The target was the ribosomal protein S18 acetylase RimI-like enzyme from Actinomycetes.

Target sequence: MSEIEIRVVRYDSLVAQQLVADALADLGRRYGGSGDETPVDVRDFESPSGAFLVAYLGGEPVGCGAWRSHGDDGETAELKRMYTAPAARGRGVARAVLGAVERSAREHGRKRLILECGDKQPEAIAMYESCGYVRIENFGYYRDSPDCLSYGRPL

Starting minibinder: DLEFILESLRWIMERGNISEKTIETAYQLARDSNIKATLPFRDKETGERYYLTFSRRGNDVVVSLRKRQ

In silico complex, binder last:
């Protein structure tokens, strides 16, 4: 039985930054370029405005996900940095991380979680739809990109 | 209201294999958050592709259907 442990960590920690680098490299392989050029601040992912979460299997960091505040209504969270290392794929890591992000955002008063995803991430799309996310109008840095598929869900 | 919308859209839900929960989620995002939700679907009998869109206008949720190119 695999046991997934999820911990909140600082965005600027070594483990978080390695996973972020891996996530961006994976996106870069799918789309070309740097992966994701959306501006972020380290503080975006710190309580109470956000959180960064790392999933561990057998003590090894294998995946991550994060939320940050979107807009200024105090109720909307944006999902960022969802990633699962290739060796750990197919083991429920992404679902576990998503659930933990949703719980963290809800505990901080957020009423909805929104995200930008790309059309070259079919497994991510399938997961979001199976978790009750629906397509929404594009909103963020990539809102005018034809490759961007935005999703949202009430929390 | 959501009940009226679900009844009005029942044929689309069947033809496009769209669950009641998906409609409820799209409705809630539009009504509660002013987020435009857009559900792509394919009519399983004709093969035609559509967007079903939920948006807020005042206190009402507006639902529209348009053909995908």
């Amino acid at each position: 039985m695999s046991e997934i442990e999820i911990r909140v960590v600082r965005y600027d920690s070594l483990v978080a930054q390695q996973l972020v680098a891996d996530a961006l490299a994976d996106l870069g392989r799918r789309y070309g370029g740097s992966g994701d050029e959306t501006p972020v601040d380290v503080r975006d992912f710190e309580s109470p405005s956000g959180a960064f979460l790392v999933a561990y299997l057998g003590g090894e960091p294998v995946g991550c996900g994060a939320w940050r505040s979107h807009g200024d209504d105090g109720e909307t969270a944006e999902l960022k940095r969802m990633y699962t290392a290739p060796a750990a794929r197919g083991r429920g890591v992404a679902r576990a991380v998503l659930g933990a992000v949703e719980r963290s955002a809800r505990e901080h008063g957020r009423k909805r979680l929104i995200l930008e995803c790309g059309d070259k991430q079919p497994e991510a799309i399938a997961m979001y739809e199976s978790c009750g996310y629906v397509r929404i109008e594009n909103f963020g840095y990539y809102r005018d990109s034809p490759d961007c598929l935005s999703y949202g869900r009430p929390l | 209201d959501l009940e009226f919308i679900l009844e009005s859209l029942r044929w689309i839900m069947e033809r496009g294999n769209i669950s009641e929960k998906t409609i409820e989620t799209a409705y809630q995002l539009a009504r509660d958050s002013n987020i435009k939700a857009t559900l792509p679907f394919r009519d399983k009998e004709t093969g035609e592709r559509y967007y079903l869109t939920f948006s807020r206008r005042g206190n009402d949720v507006v639902v529209s259907l348009r053909k995908r190119q």

All structures and binding effects described here were computed rather than measured, so however plausible they look, they remain predictions.

## Design 1: Positions 35 and 39

The binder's Ile35 was changed to Phe and Leu39 to Ile. Ile35, in a loop, had rested against the target's Arg112 and Ile136, and Leu39, in the first strand, against target Val134.

The calculation favored the pair, and both substitutions were kept. Phe35 retained the old contacts and also reached the target's Thr76, Ile114 and Phe139, while Ile39 only grazed Val134. A hydrogen bond to target Arg112 passed from binder Ser33 to the backbone of Asp32. The ring probably filled a largely hydrophobic patch more fully, though neither substitution was tested alone.

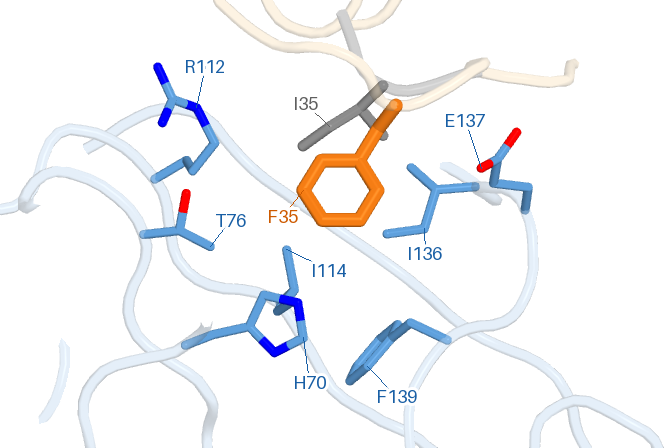
Ile35 to Phe near target Arg112, Ile114 and Ile136, with the old side chain gray, the new one orange and target residues blue. Each close-up shows one of several predicted models, with close polar atoms joined by dashes; a bond that most other predictions lack is treated as absent in the text.

## Design 2: Positions 32, 35 and 38

Next came Asp32 to Lys, Phe35 to Tyr and Thr38 to Asp. Phe35 had occupied the patch around target Ile114, while the backbones of Asp32 (second helix) and Thr38 (first strand) had hydrogen-bonded to target Arg112 and Arg135, respectively.

This design was strongly disfavored, and no reliable binding position emerged. Lysine may have been repelled by the target's Arg112, but any of the changes could have contributed.

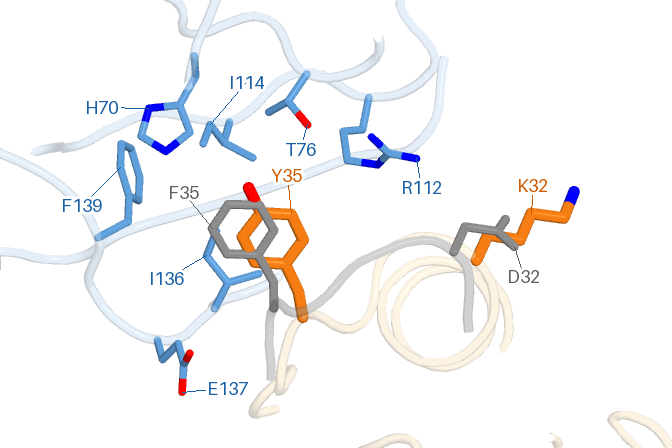
Phe35 to Tyr and Asp32 to Lys, with target His70, Arg112 and Ile114.

## Design 3: Positions 29 and 37

Leu29 to Val was paired with Ala37 to Gln. From the second helix, Leu29 had leaned on the target's Gly152, Arg153 and Pro154. Ala37, in the first strand, had skimmed target residues Val134 to Ile136.

The calculation heavily disfavored the result and could not place the binder with confidence. Valine is shorter than leucine and less suited to helices, and glutamine may have been too bulky for alanine's space.

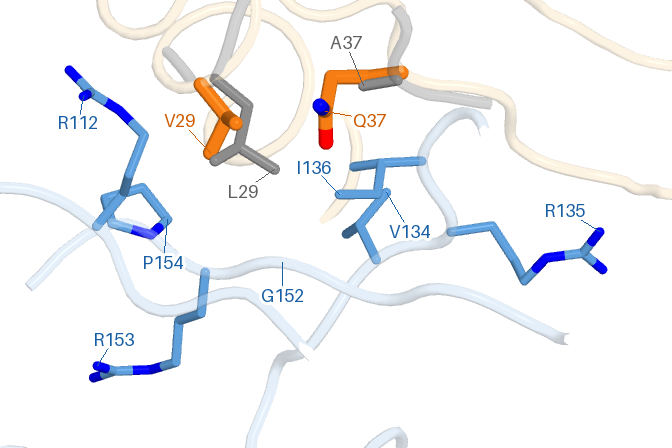
Leu29 to Val and Ala37 to Gln, laid onto the earlier pose beside target Val134, Ile136 and Pro154.

## Design 4: Positions 25 and 32

Thr25 to Gly and Asp32 to Glu both altered the second helix. Thr25 had touched the target's Val134 and Pro154, and Asp32 had bonded to its Arg112.

The combination was disfavored. Glu32 preserved the backbone hydrogen bond, but Gly25 was left with only a faint touch on Pro154. Glycine probably sacrificed packing and may also have loosened the helix.

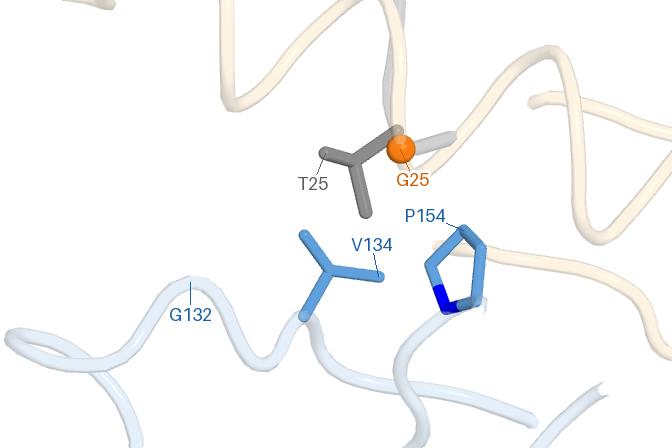
Thr25 to Gly, with target Gly132, Val134 and Pro154.

## Design 5: Positions 36, 39 and 40

This design combined Lys36 to Arg, Ile39 to Leu and Pro40 to Ala. Loop residue Lys36 had lain against target Glu137, their backbones hydrogen-bonded. Ile39 and Pro40 had brushed target Val134 and Arg135, respectively.

The calculation had no clear preference, so design 1 stayed the best design so far. Arg36 added a salt bridge to Glu137 and Leu39 settled against Val134, while Ala40 made no lasting contact. Gains and losses may have canceled, or the new contacts may have been worth little.

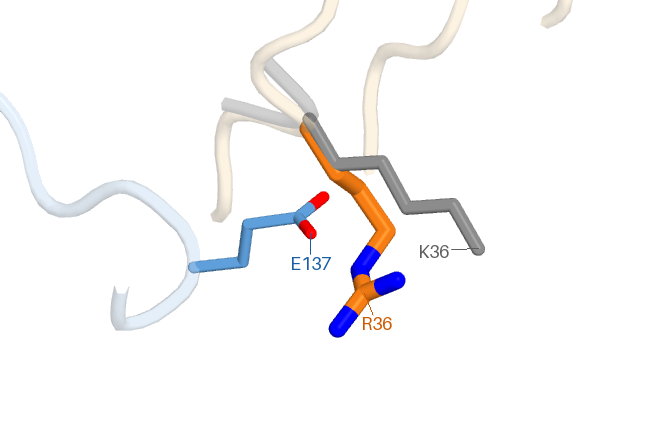
Lys36 to Arg beside target Glu137.

## Design 6: Positions 32 and 35

Asp32 to Glu returned alongside Phe35 to Trp. Both original residues had engaged target Arg112, and Phe35 had also covered the neighboring hydrophobic patch.

The design was disfavored by a wide margin. Trp35 held on to the target's Ile114, Ile136 and Phe139 but lost Thr76 and Arg112, and Glu32 no longer made the backbone hydrogen bond. Because Glu32 had kept that bond in design 4, the oversized ring seemed the likelier cause.

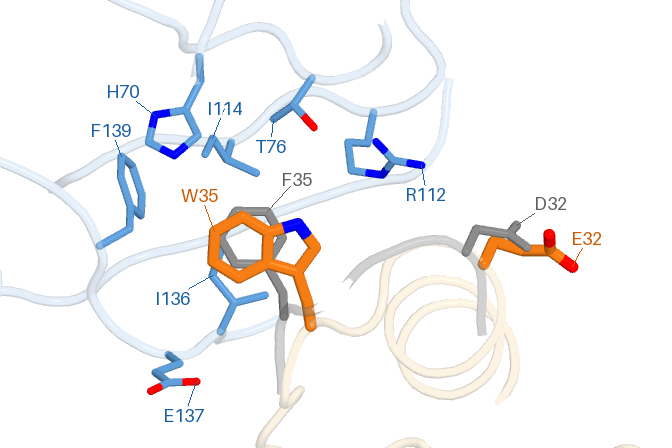
Phe35 to Trp and Asp32 to Glu, with target Thr76, Arg112 and Ile114.

## Design 7: Positions 29 and 34

Here the substitutions were Leu29 to Asn and Asn34 to Asp. Leu29 had covered the target strand from Gly152 to Pro154, while loop residue Asn34 had just reached target Glu137.

Neither favored nor disfavored, the design was not carried forward. The binder shifted: Asn29 kept only Pro154, Asp34 had no stable partner, and Phe35 left target Ile114 and picked up Gly152 and Arg153. That rearrangement may have compensated for the missing leucine.

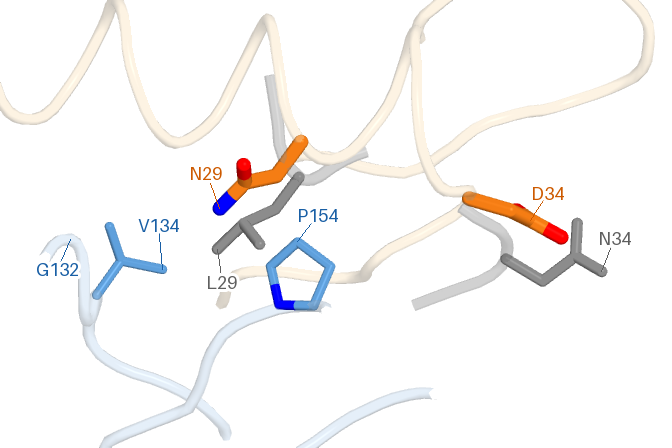
Leu29 to Asn and Asn34 to Asp, with the old binder laid onto the new pose near target Val134 and Pro154.

## Design 8: Positions 35 and 36

Phe35 to Tyr and Lys36 to Glu changed adjacent loop residues, which had contacted the target's Ile114 patch and Glu137, respectively.

The calculation disfavored them. Tyr35 gained a hydrogen bond to target His70 but gave up Thr76, Arg112 and Phe139. Glu36 kept the backbone bond while bringing its negative charge close to Glu137. Lost packing and repulsion probably outweighed the new bond.

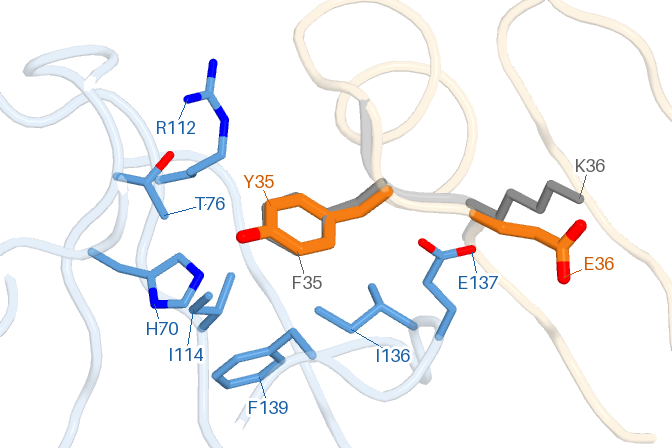
Phe35 to Tyr and Lys36 to Glu, with target His70, Ile114 and Glu137.

## Design 9: Positions 29 and 34 again

This time the changes were Leu29 to Gln and Asn34 to Met. The leucine had sat on target Gly152 to Pro154, and the asparagine had grazed target Glu137.

Strongly disfavored, this binder found no dependable placement. Losing a hydrophobic contact without the compensating shift of design 7 was one possible explanation, though methionine's part could not be separated.

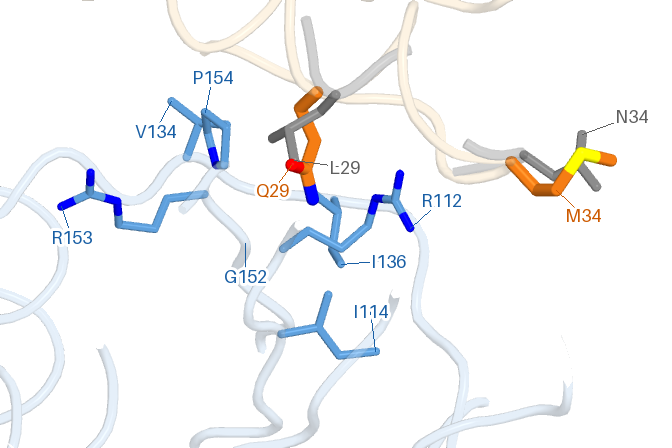
Leu29 to Gln and Asn34 to Met, with target Gly152, Arg153 and Pro154.

## Design 10: Positions 40 and 60

Pro40 to Phe came with Asp60 to Lys. Pro40 had only brushed target Arg135, and Asp60, in the third strand, had made no consistent contact.

This pair was favored and became the best design so far. Phe40 lay against Arg135, while Lys60 stayed out of the interface. Aromatic rings pair well with arginine's flat, charged group, and phenylalanine suits a strand better than proline, so position 40 was the likelier contributor.

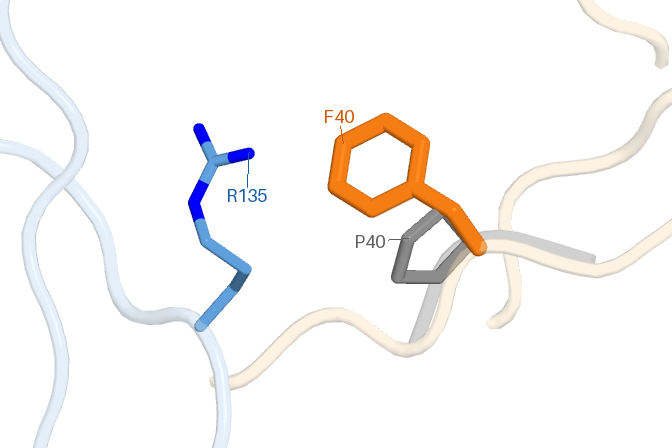
Pro40 to Phe beside target Arg135.

## Design 11: Positions 35, 37 and 40

The next substitutions were Phe35 to Tyr, Ala37 to Thr and Phe40 to Asn. The rings had contacted the target's Ile114 patch and Arg135, with Ala37 lightly touching target Val134 to Ile136.

They were disfavored by the calculation. Tyr35 again bonded to target His70 while losing Thr76 and Arg112. Thr37 met Val134, but Asn40 scarcely reached Arg135. The new contacts apparently did not repay the lost aromatic packing.

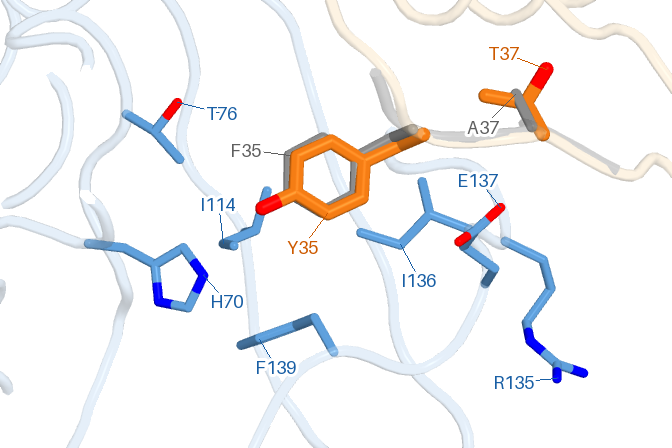
Phe35 to Tyr and Ala37 to Thr, with target His70, Arg135 and Ile136.

## Design 12: Positions 26 and 36

Ala26 to Met was combined with Lys36 to Arg. Ala26, in the second helix, had been at the edge of target Val134, and Lys36 had held target Glu137.

The calculation strongly disfavored this design and produced no trustworthy complex. Since Arg36 had been tolerated in design 5, suspicion fell on methionine crowding a tight space.

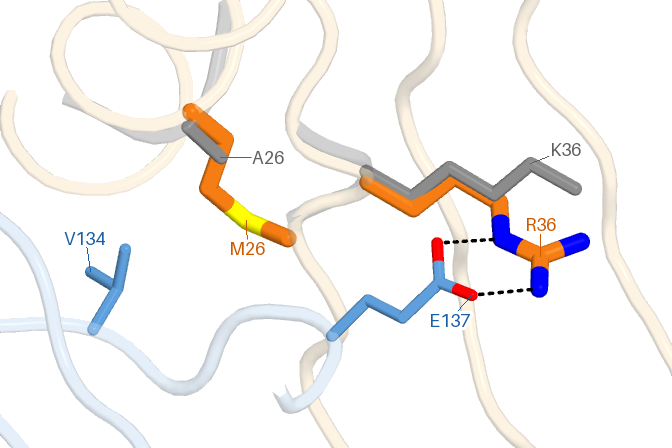
Lys36 to Arg and Ala26 to Met, with target Val134 and Glu137.

## Design 13: Positions 32, 33 and 42

This design carried Asp32 to Glu, Ser33 to Gly and Arg42 to Lys. Asp32 and Ser33, at the end of the second helix, had both contacted target Arg112. Arg42, in the first strand, had no regular target partner.

The set was favored, giving a new best design so far. Glu32 kept the backbone bond, Gly33 only grazed Arg112, and Lys42 remained unengaged. Binder Leu29 also lost its contact with target Pro154. These contacts did not explain the gain.

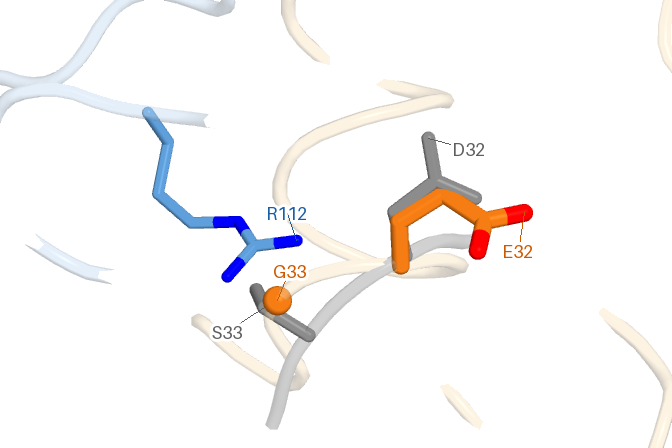
Asp32 to Glu and Ser33 to Gly beside target Arg112.

## Design 14: Positions 34, 35 and 40

Asn34 to Asp, Phe35 to Ser and Phe40 to Arg were tried together. On the target, Asn34 had skimmed Glu137, Phe35 had covered Thr76, Arg112, Ile114 and Ile136, and Phe40 had met Arg135.

The result was heavily disfavored, with no convincing bound arrangement. Serine probably left the hydrophobic patch bare, and Arg40 may have repelled the target's Arg135.

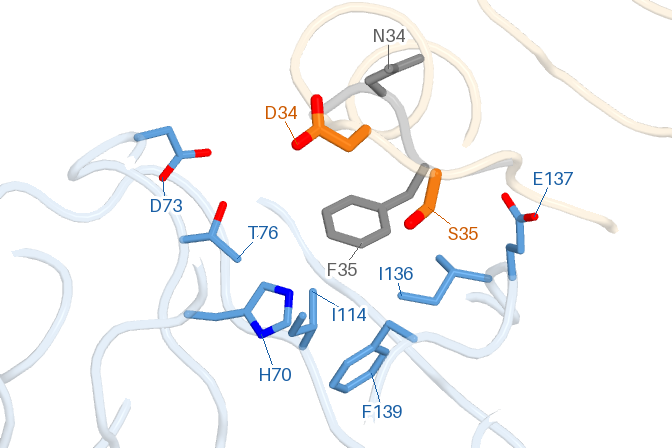
Phe35 to Ser and Asn34 to Asp, with target Thr76, Ile114 and Glu137.

## Design 15: Positions 4 and 28

Phe4 to Ser altered a first-helix residue with no persistent target contact. Gln28 to Thr altered a second-helix residue that had rested on target Pro154.

The calculation found little difference, and neither was kept. Thr28 still met Pro154, binder Leu29 regained it, and Ser4 stayed clear. That contact did not appear to require glutamine.

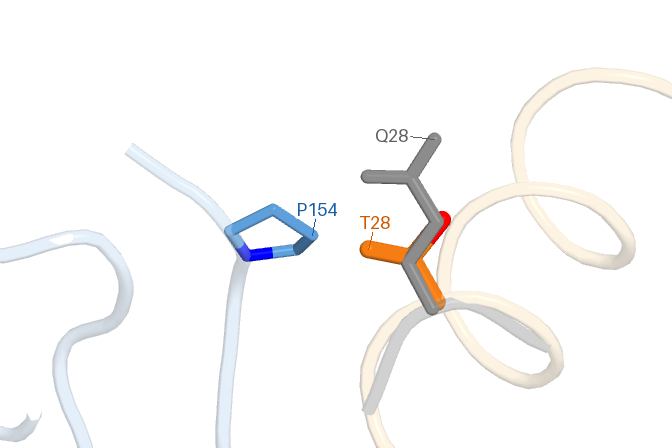
Gln28 to Thr beside target Pro154.

## Design 16: Positions 26, 32 and 36

Ala26 to Gly, Glu32 to Gln and Lys36 to Trp replaced residues that had touched the target's Val134, Arg112 and Glu137, respectively.

The design was sharply disfavored, although Gln32 and Trp36 preserved the backbone hydrogen bonds. Gly26 lost only a light touch, so the contacts explained little. Glycine may have destabilized the helix, and tryptophan removed a positive charge near Glu137.

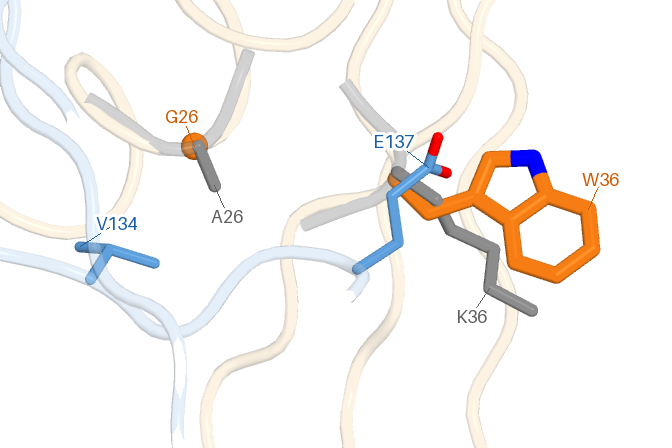
Lys36 to Trp and Ala26 to Gly, with target Val134 and Glu137.

## Design 17: Positions 26 and 32

Ala26 to Glu accompanied a reversal, Glu32 to Asp. Ala26 had bordered target Val134, and the backbone of Glu32 had bonded to target Arg112.

The calculation disfavored the pair by a large margin, leaving the binder's placement uncertain. Asp32 had served in earlier designs, albeit beside Ser33, so a larger, charged residue near hydrophobic Val134 was the more plausible problem.

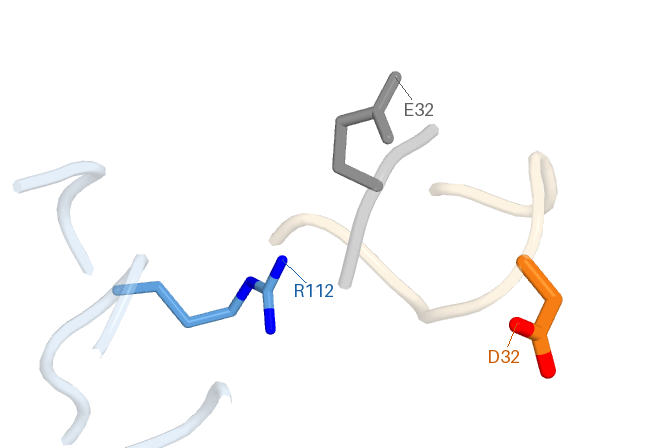
Glu32 to Asp, laid onto the earlier pose beside target Arg112.

## Design 18: Positions 4, 24 and 28

Phe4 to Ser and Gln28 to Thr reappeared, now with Glu24 to Arg in the second helix. Of the old residues, only Gln28 had consistently touched the target, at Pro154.

This came out roughly level with the best design so far and was set aside. The contacts echoed design 15, and Arg24 found no target partner, suggesting that its charge mattered little.

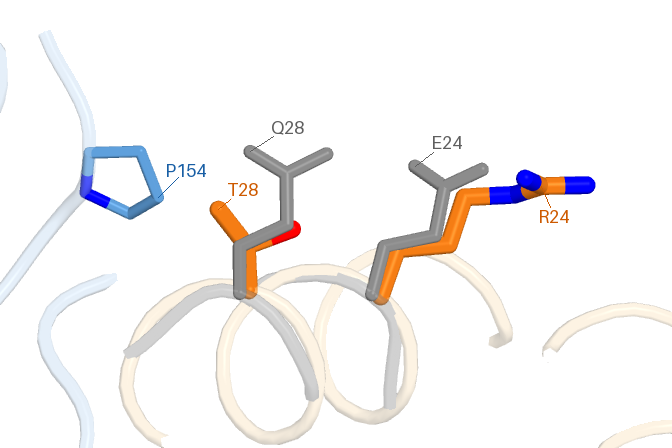
Gln28 to Thr and Glu24 to Arg, with target Pro154.

## Design 19: Positions 29 and 37 again

Leu29 to Phe and Ala37 to Val enlarged two side chains. Leu29 had contacted the target's Ile136, Gly152 and Arg153, and Ala37 had brushed its Val134 to Ile136.

The calculation strongly disfavored the design. Phe29 spread onto target Arg112, Ile114 and Pro154, and Val37 pressed against Val134, but binder Phe35 lost target Thr76 and Arg112. The added bulk may have displaced Phe35 by competing for the same surface.

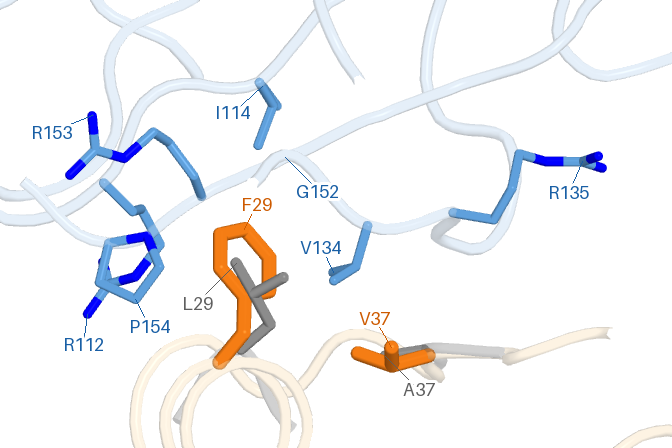
Leu29 to Phe and Ala37 to Val, with target Arg112, Ile114 and Val134.

## What this target wants

Design 13 was the best overall, strongly favored over the start and with a confidently predicted interface. It carried Asp32 to Glu, Ser33 to Gly, Ile35 to Phe, Leu39 to Ile, Pro40 to Phe, Arg42 to Lys and Asp60 to Lys.

Final sequence: DLEFILESLRWIMERGNISEKTIETAYQLAREGNFKATIFFKDKETGERYYLTFSRRGNKVVVSLRKRQ

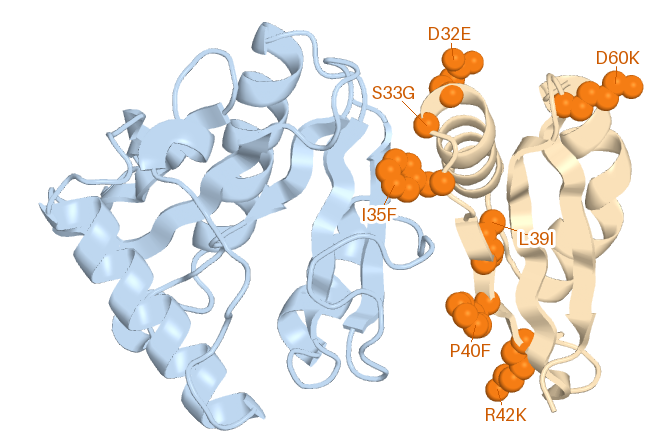
The final complex, with the target pale blue, the binder pale orange and side chains that differ from the start as orange spheres.

The predictions favored phenylalanine at binder position 35, against the target's Thr76, Arg112, Ile114 and Ile136. Every design with tyrosine, tryptophan or serine there was disfavored. They also favored phenylalanine at 40, against target Arg135. Leucine suited position 29, by target Gly152 and Arg153, where only an asparagine design with a shifted pose kept pace. Binder Thr25 covered target Val134 and Pro154, and either glutamine or threonine at 28 could meet that proline.

Backbone hydrogen bonds tied binder positions 32, 36 and 38 to target Arg112, Glu137 and Arg135. The favored designs had an acidic residue at 32, lysine at 36 (arginine was tolerated in one design), threonine at 38, and alanine at both 26 and 37.

Because substitutions always came in groups, these preferences are inferences. Taken together, the predictions argued against glycine at 25 or 26, extra bulk at 26, 29 or 37, like charges facing each other, and giving up the packing of Phe35 for new contacts elsewhere.